A minibinder for a CopG family transcriptional regulator

A methionine in one of the target's loops is the most distinctive residue of this site, offering a flexible, nonpolar side chain among glycines, prolines and polar groups. The target is a CopG family transcriptional regulator from Eubacteriales, possibly just one domain of it, and the binder was an 87-residue helical minibinder. All structures and binding effects described here were computed, and would need to be confirmed by experiment.

Target sequence: MANRRGRPSVEDKRNNQYRVLMNDVEDRMLAYCSRLTGLPKSQIFRKGVEAYYQQVLLNEYGKSYGQDYDGHISLKRVVECPHCGAQNGIDCEDYIIDEISYERQMGPEIEHCFDCEDYECVSCGETFHIHGSIHEYPVGAYDSEEIKVEGE

Starting binder: RMRISDYRASFGEYSPEVLEDMLEGFSELLPPLVEQMMSPEQGLQHYRVFEGIYARGSELVDSEELERIYEEGRARIEAALRRKAAQ

Computed backbone of the complex, before any changes:
């Protein structure tokens, strides 16, 4: 009858559990989504988390060629994991290895060089290499960038 | 990392010749950046940098060439700012 052999390990094993109380409107919206898509309610929750994660990522790390509140250019970027394709947010300012100044006609151009050898993907947990440079010219304005993402 | 306000404050250390060259650079190069690469807020901030270069340069020298560059540059940058605002 049932043969209980050990199952192989899986990377996407669901080991985390949360209890969520919902009001009648929320419950009707959940049921509506499940009915129209044919997905079980648990999958509707997971797709909701994924959708909100992407919104949060865009809000925090989305491409911004403008200045932050203090008049710096933004070095925040979204990159794709080379192993699984998941989007990850990085603040390249945390990984600066050099800042090189070039004198130009509108004042200095500043090259922000960064290198993160072992960024851990939020989704698959594999590490990958993010490195390159972001150029600011004139001061306070995005000029150009070269960002390399490599898995091995 | 230098803020744009710290950069403007540094103009006191520049020679009149460098300030004039910078003013000409902004006059020629800033307008397309305003239209193609900058937000309206960034464009206005860099216009203030242009104004600061002129203000400092005019304190140091009484130069017809500086005045000519300023007036031409101001017209170009203001036109670019107006076109950007209309997008």

Each round edited the parent sequence, meaning the best design up to that point, and was compared with it. Every residue named below with a number under 60 belongs to the binder, and the rest, including that methionine, M106, belong to the target.

1. The first round made L29→A + L33→I + G57→A. In the binder's second helix, L29 rested against the target's M106, while L33 grazed M106 and P138. G57, in the third helix, had no lasting contact. Predicted affinity was far lower, and the variant could not be placed reliably on the target. Alanine may have been too short to cover M106, though the simultaneous edits prevent firm blame.

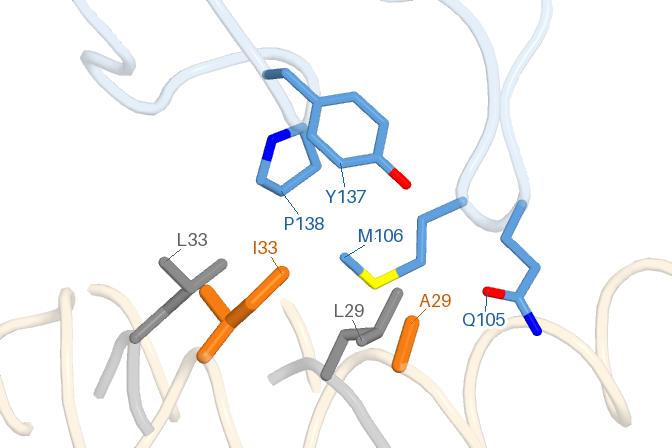
L29→A and L33→I near target Q105, M106 and P138, with old side chains gray, new ones orange and target residues blue. Only one of the repeated predictions is pictured each time, with dashes for its possible hydrogen bonds; only those that persist from model to model count as bonds in the text.

2. Next came M2→L + R3→E + E24→T. In the N-terminal loop, M2 lay against target V139, and R3 leaned on D70 and H72, hydrogen bonding to the latter. E24, in the second helix, only brushed Q105. This was a much poorer predicted binder, with no dependable bound structure. Replacing a positive charge with a negative one beside acidic D70 plausibly introduced repulsion.

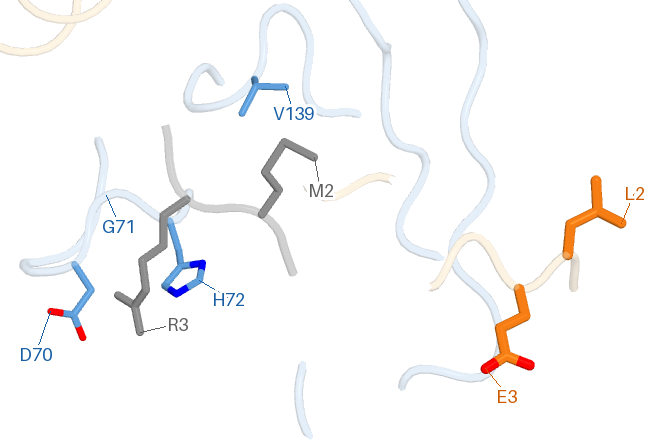
R3→E and M2→L overlaid on the parent pose, beside target D70, H72 and V139.

3. R3→L + E24→L + Q45→H + H46→W revisited two of those positions and extended into the third helix. There Q45 hydrogen bonded to target Q67, while H46 contacted P138, G140 and A141 and bonded to the V139 backbone. The variant underperformed badly in silico, and its placement was uncertain. Leucine cannot reproduce arginine's polar interactions, and tryptophan may have been too large against the target's backbone.

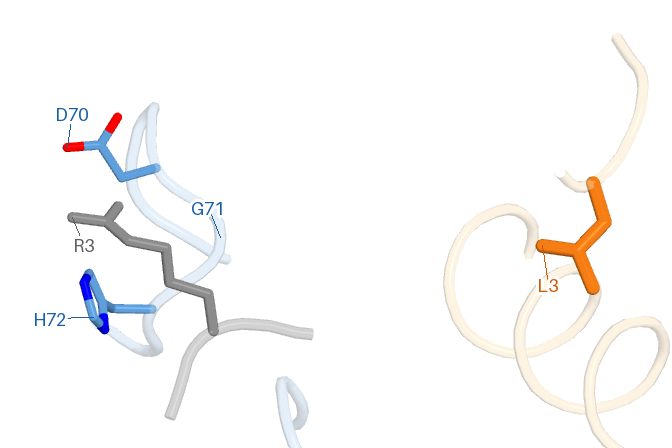
R3→L overlaid on the parent pose, beside target D70, G71 and H72.

4. This round combined Y7→F + L29→M + M38→A. Y7, in the first helix, sat on target P108 and V139 and hydrogen bonded to the M106 backbone. L29 touched M106, and M38, in a loop, touched P138. Predicted affinity increased greatly, and the variant became the parent sequence. F7 gave up the hydrogen bond but added contact with G107, M29 reached Q105 as well as M106, and A38 only skimmed S64, Y65 and G66. Elsewhere R1 settled against E93, D21 against Q105 and F26 against P138, while R3 lost its bond to H72 and H46 left P138. A purely nonpolar ring and a flexible methionine may have seated the binder better, but no edit was tested alone.

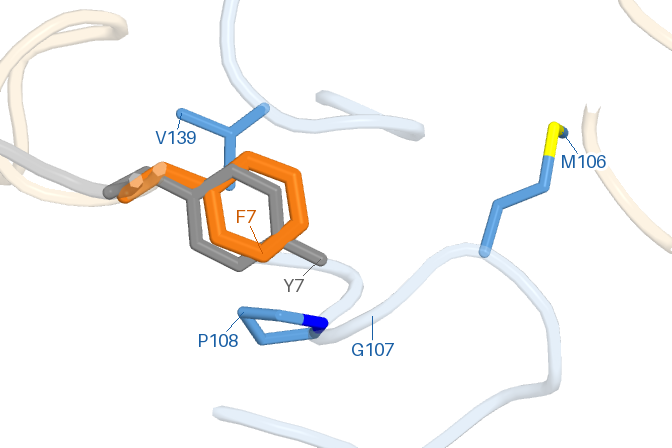
Y7→F among target M106, G107, P108 and V139.

5. The edits here were R1→V + M2→G + Q42→F. R1 lay against target H72, L75 and H112, bonded to the I73 backbone and formed a salt bridge with E93. M2 covered V139, and Q42, in the third helix, contacted G66 and Q67 and bonded to the G140 backbone. Predicted affinity fell steeply, leaving no trustworthy model of the complex. Valine lacks arginine's reach and charge, glycine has no side chain to pack, and phenylalanine's ring cannot replace an amide's hydrogen bonds, so any of them could have contributed.

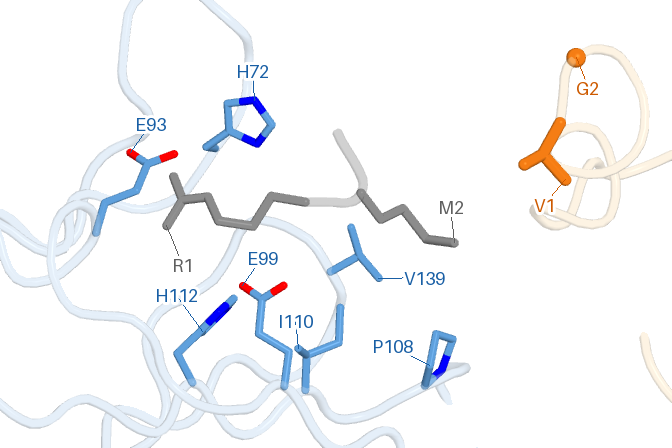
R1→V and M2→G overlaid on the parent pose, near target H72, E93, H112 and V139.

6. F7→V + D21→H + F26→I changed residues around the target's methionine loop. F7 covered G107, P108 and V139. In the second helix, D21 hydrogen bonded to Q105, and F26 spanned M106 and P138. The combination was expected to hurt severely, and no binding mode was well supported. Exchanging both rings for smaller, branched side chains probably left nonpolar surface uncovered.

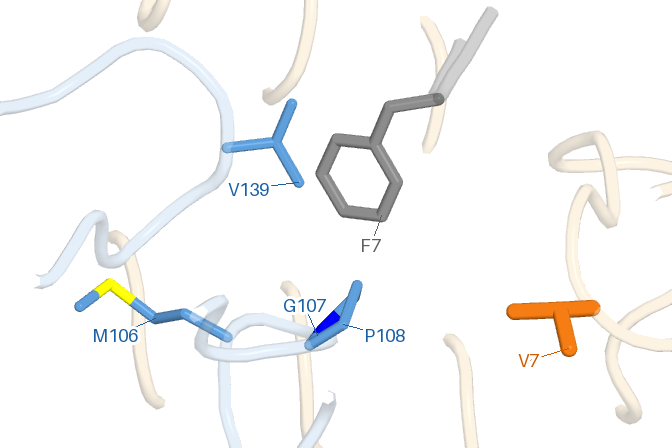
F7→V overlaid on the parent pose, with target M106, G107, P108 and V139.

7. M2→Y + I4→Y + M37→L + A38→F followed. Apart from M2 on target V139, the old contacts were faint: I4, in the first helix, with Q67, G71 and V139, and the loop residues M37 with A141 and A38 with S64, Y65 and G66. The result was a far poorer predicted binder without a convincing position on the target. Three new rings may have crowded the interface, since a light contact need not mean spare room.

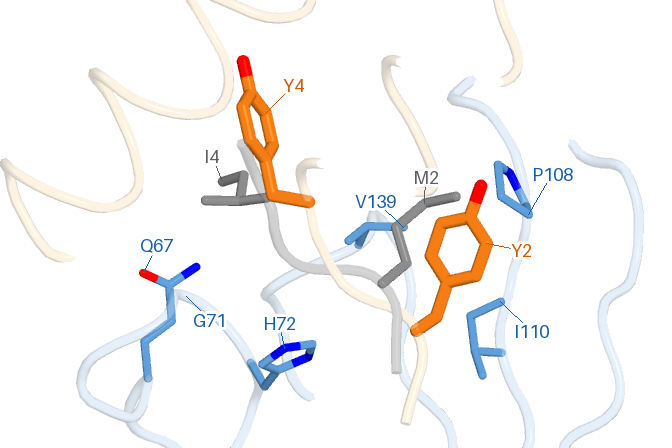
I4→Y and M2→Y near target Q67, G71, P108 and V139.

8. In F7→W + D21→V + Q42→Y, the edits replaced the ring on target P108 and V139, the hydrogen-bonding partner of Q105 and the amide beside G66 and Q67. Predicted affinity was much lower, and the bound arrangement was unresolved. Tryptophan may have overfilled the space at position 7, while valine's side chain could offer Q105 no hydrogen bond.

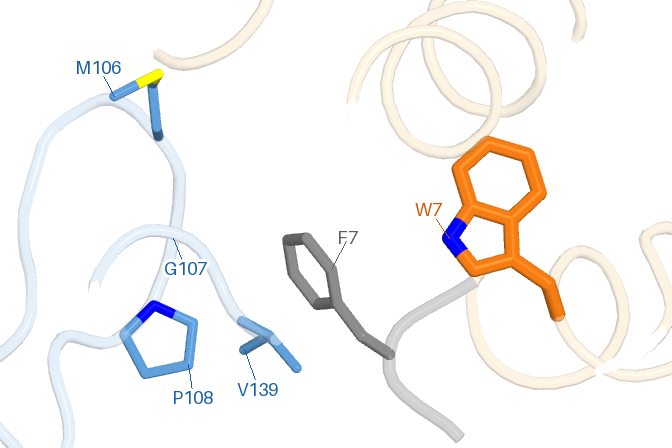
F7→W overlaid on the parent pose, with target M106, G107, P108 and V139.

9. G25→M + F26→Y + M29→F altered one face of the second helix. G25 lay just within reach of target Q105 and M106, M29 pressed on both, and F26 contacted M106 and P138. In silico, the variant underperformed by a wide margin and gave no reliable complex. Every edit added bulk, which suggests that space around M106 was limited.

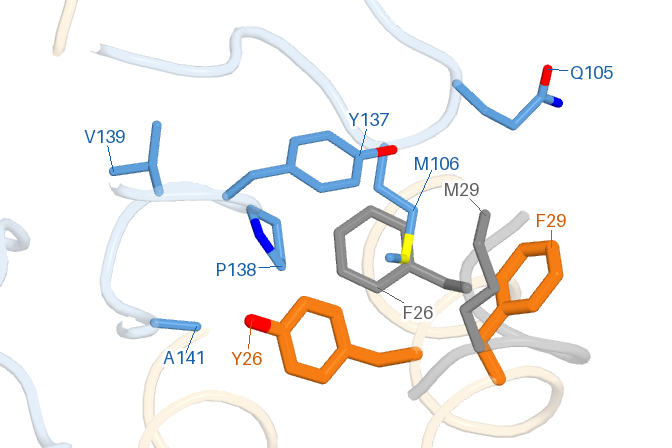
F26→Y and M29→F near target Q105, M106 and P138.

10. Then came M2→S + D21→L + F26→M, at positions that had contacted target V139, Q105 and the M106 and P138 pair, respectively. Predicted affinity decreased sharply, with no credible placement. Serine is small and polar for a valine partner, leucine removed the carboxylate beside Q105, and methionine may have been a weak substitute for a flat ring.

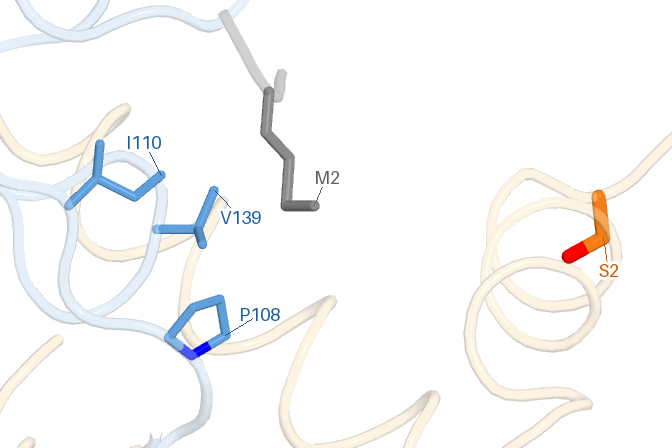
M2→S overlaid on the parent pose, near target P108, I110 and V139.

11. This round tried R3→G + G25→Q + L33→F + H46→R. R3 now formed a salt bridge with target D70 and lay against H72, and H46 rested on G140 and A141. G25 and L33 made only glancing contacts around M106. The set was expected to hurt greatly, and the model of the complex was unreliable. Losing the salt bridge is one possible cause, and crowding by the three larger side chains is another.

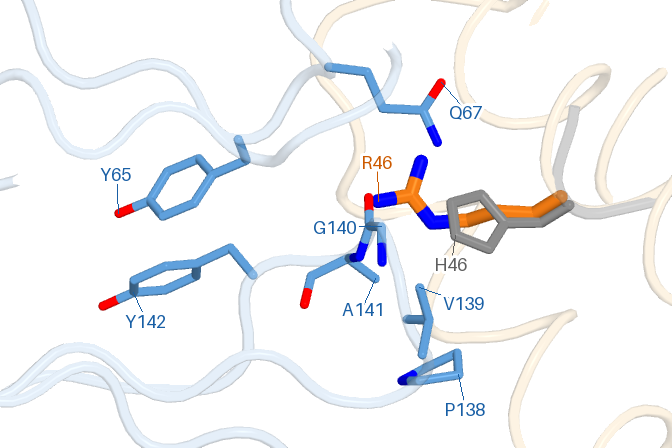
H46→R overlaid on the parent pose, near target Q67, V139, G140 and A141.

12. F11→L + M37→F + Q45→E + I53→A involved little existing contact. M37 grazed target A141 and Q45 grazed Q67, while F11 and I53, in the first and third helices, touched nothing consistently. The variant outperformed the parent sequence in silico and replaced it. F37 lay across Y65, G66 and A141, and E45 settled against Q67, whereas L11 and A53 stayed clear. R1 gained a backbone hydrogen bond with H72, and R3 bonded to the D70 backbone and reached G71. M29 lost Q105, and Q42 lost its bond to G140. The new ring is a plausible contributor, because glycine and alanine leave a surface it can approach closely, but its effect was not isolated.

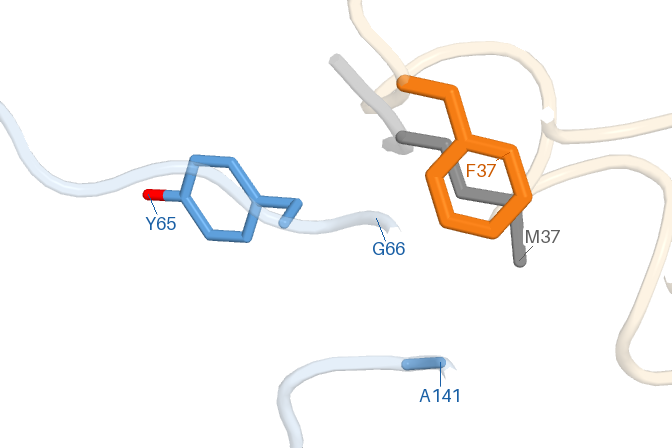
M37→F beside target Y65, G66 and A141.

13. The next edits were F7→H + D21→E + F37→V. F7 still covered target G107, P108 and V139, D21 bonded to Q105, and F37 spanned Y65, G66 and A141. Predicted affinity was far lower, and no binding geometry could be trusted. Histidine brought polar atoms to a nonpolar patch, and valine probably could not cover what F37 had.

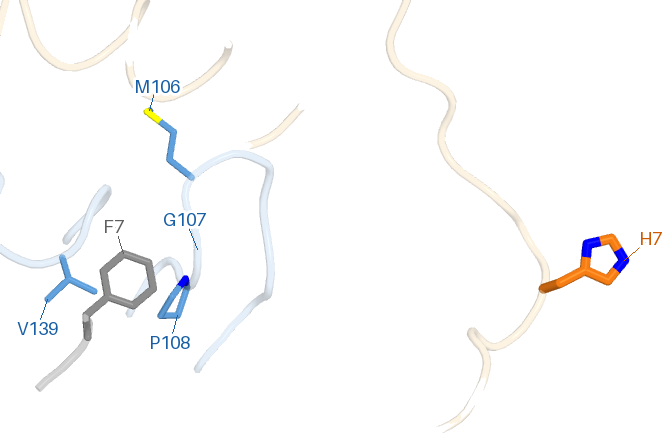
F7→H overlaid on the parent pose, with target M106, G107, P108 and V139.

14. F7→Y + D21→E + E41→D returned to the ring on target G107, P108 and V139 and to the partner of Q105, and also changed E41, which brushed Q67 from the third helix. This was a poorer predicted binder. Y7 kept P108 and V139 but lost G107, and E21 retained only the backbone hydrogen bond with Q105. D41 remained peripheral, and R1 no longer packed against E93. The hydroxyl and the longer acid may each have disturbed the fit. Tyrosine's showing agreed with round 4, although other edits accompanied both comparisons.

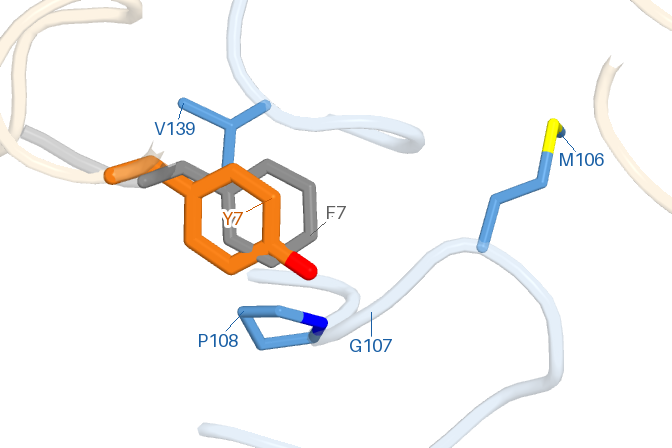
F7→Y among target M106, G107, P108 and V139.

15. R3→A + Y14→I + M29→L + E41→P was spread along the binder. R3 contacted target D70, G71 and H72, the loop residue Y14 hydrogen bonded to E103, M29 lay on M106, and E41 skimmed Q67. Predicted affinity dropped a long way, and the binder's position became uncertain. The side-chain hydrogen bonding of R3 and Y14 was removed, and proline may have disturbed the third helix. Leucine had supported binding in the starting model, so it seems a less likely sole cause.

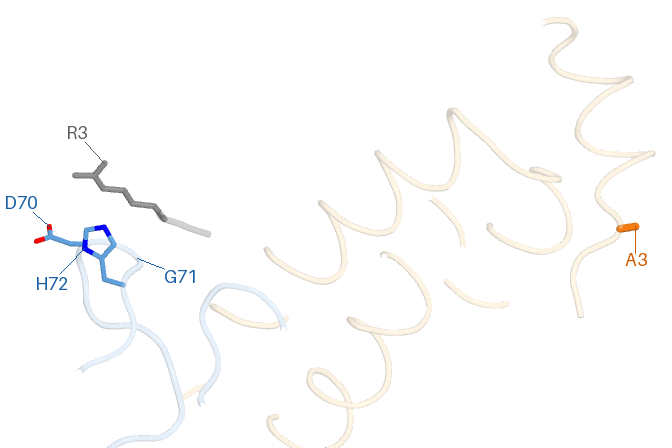
R3→A overlaid on the parent pose, beside target D70, G71 and H72.

16. This round made F26→H + Q42→N + E45→Q. F26 bridged target M106 and P138, Q42 contacted G66 and hydrogen bonded with Q67, and E45 rested on Q67. The variant was a much poorer predicted binder and lacked a dependable bound structure. Histidine may have been too polar for the methionine and proline, and asparagine too short to reach the Q67 backbone.

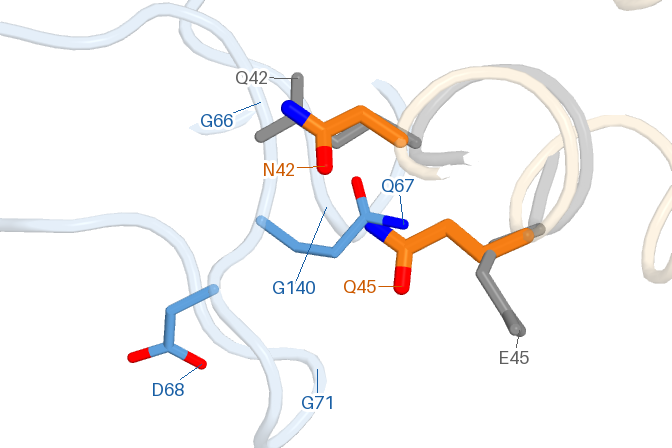
Q42→N and E45→Q overlaid on the parent pose, near target G66, Q67 and G140.

The best design overall came from round 12 and carried Y7→F + F11→L + L29→M + M37→F + M38→A + Q45→E + I53→A. Its predicted affinity was far higher than that of the starting binder, and its interface was modelled with confidence.

Final binder: RMRISDFRASLGEYSPEVLEDMLEGFSEMLPPLVEQFASPEQGLEHYRVFEGAYARGSELVDSEELERIYEEGRARIEAALRRKAAQ

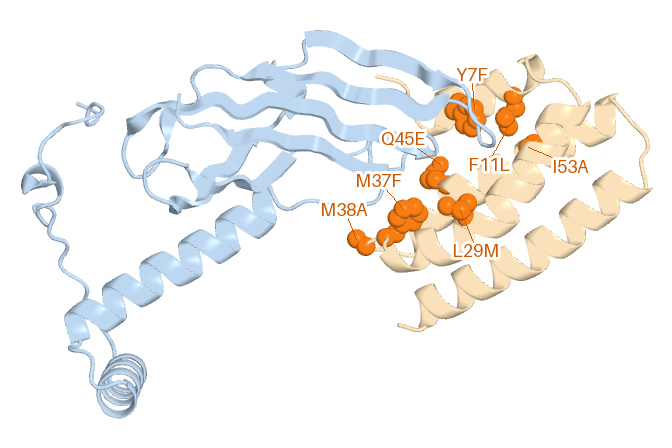
The final complex, with the target pale blue, the binder pale orange and side chains that differ from the start shown as orange spheres.

The predictions favor a binder that covers the target's M106, P108, P138 and V139 with nonpolar side chains of closely matched size. In the final model, phenylalanines at binder positions 7 and 26 did this, supported by M2, M22, M29 and L33, while F37 covered Y65, G66 and A141 and H46 lay against G140. Around that core, the predictions favor polar partners of suitable charge and length: arginine at 1 for target E93 and at 3 for D70 and H72, tyrosine at 14 for E103, aspartate at 21 for Q105, and glutamine at 42 and glutamate at 45 for Q67.

They disfavor removing the N-terminal arginines, exchanging the rings at 7 and 26 for smaller, larger or more polar side chains, replacing D21 or Q42, and adding bulk around M106. Because every round changed several residues, these preferences are inferences from combinations of edits.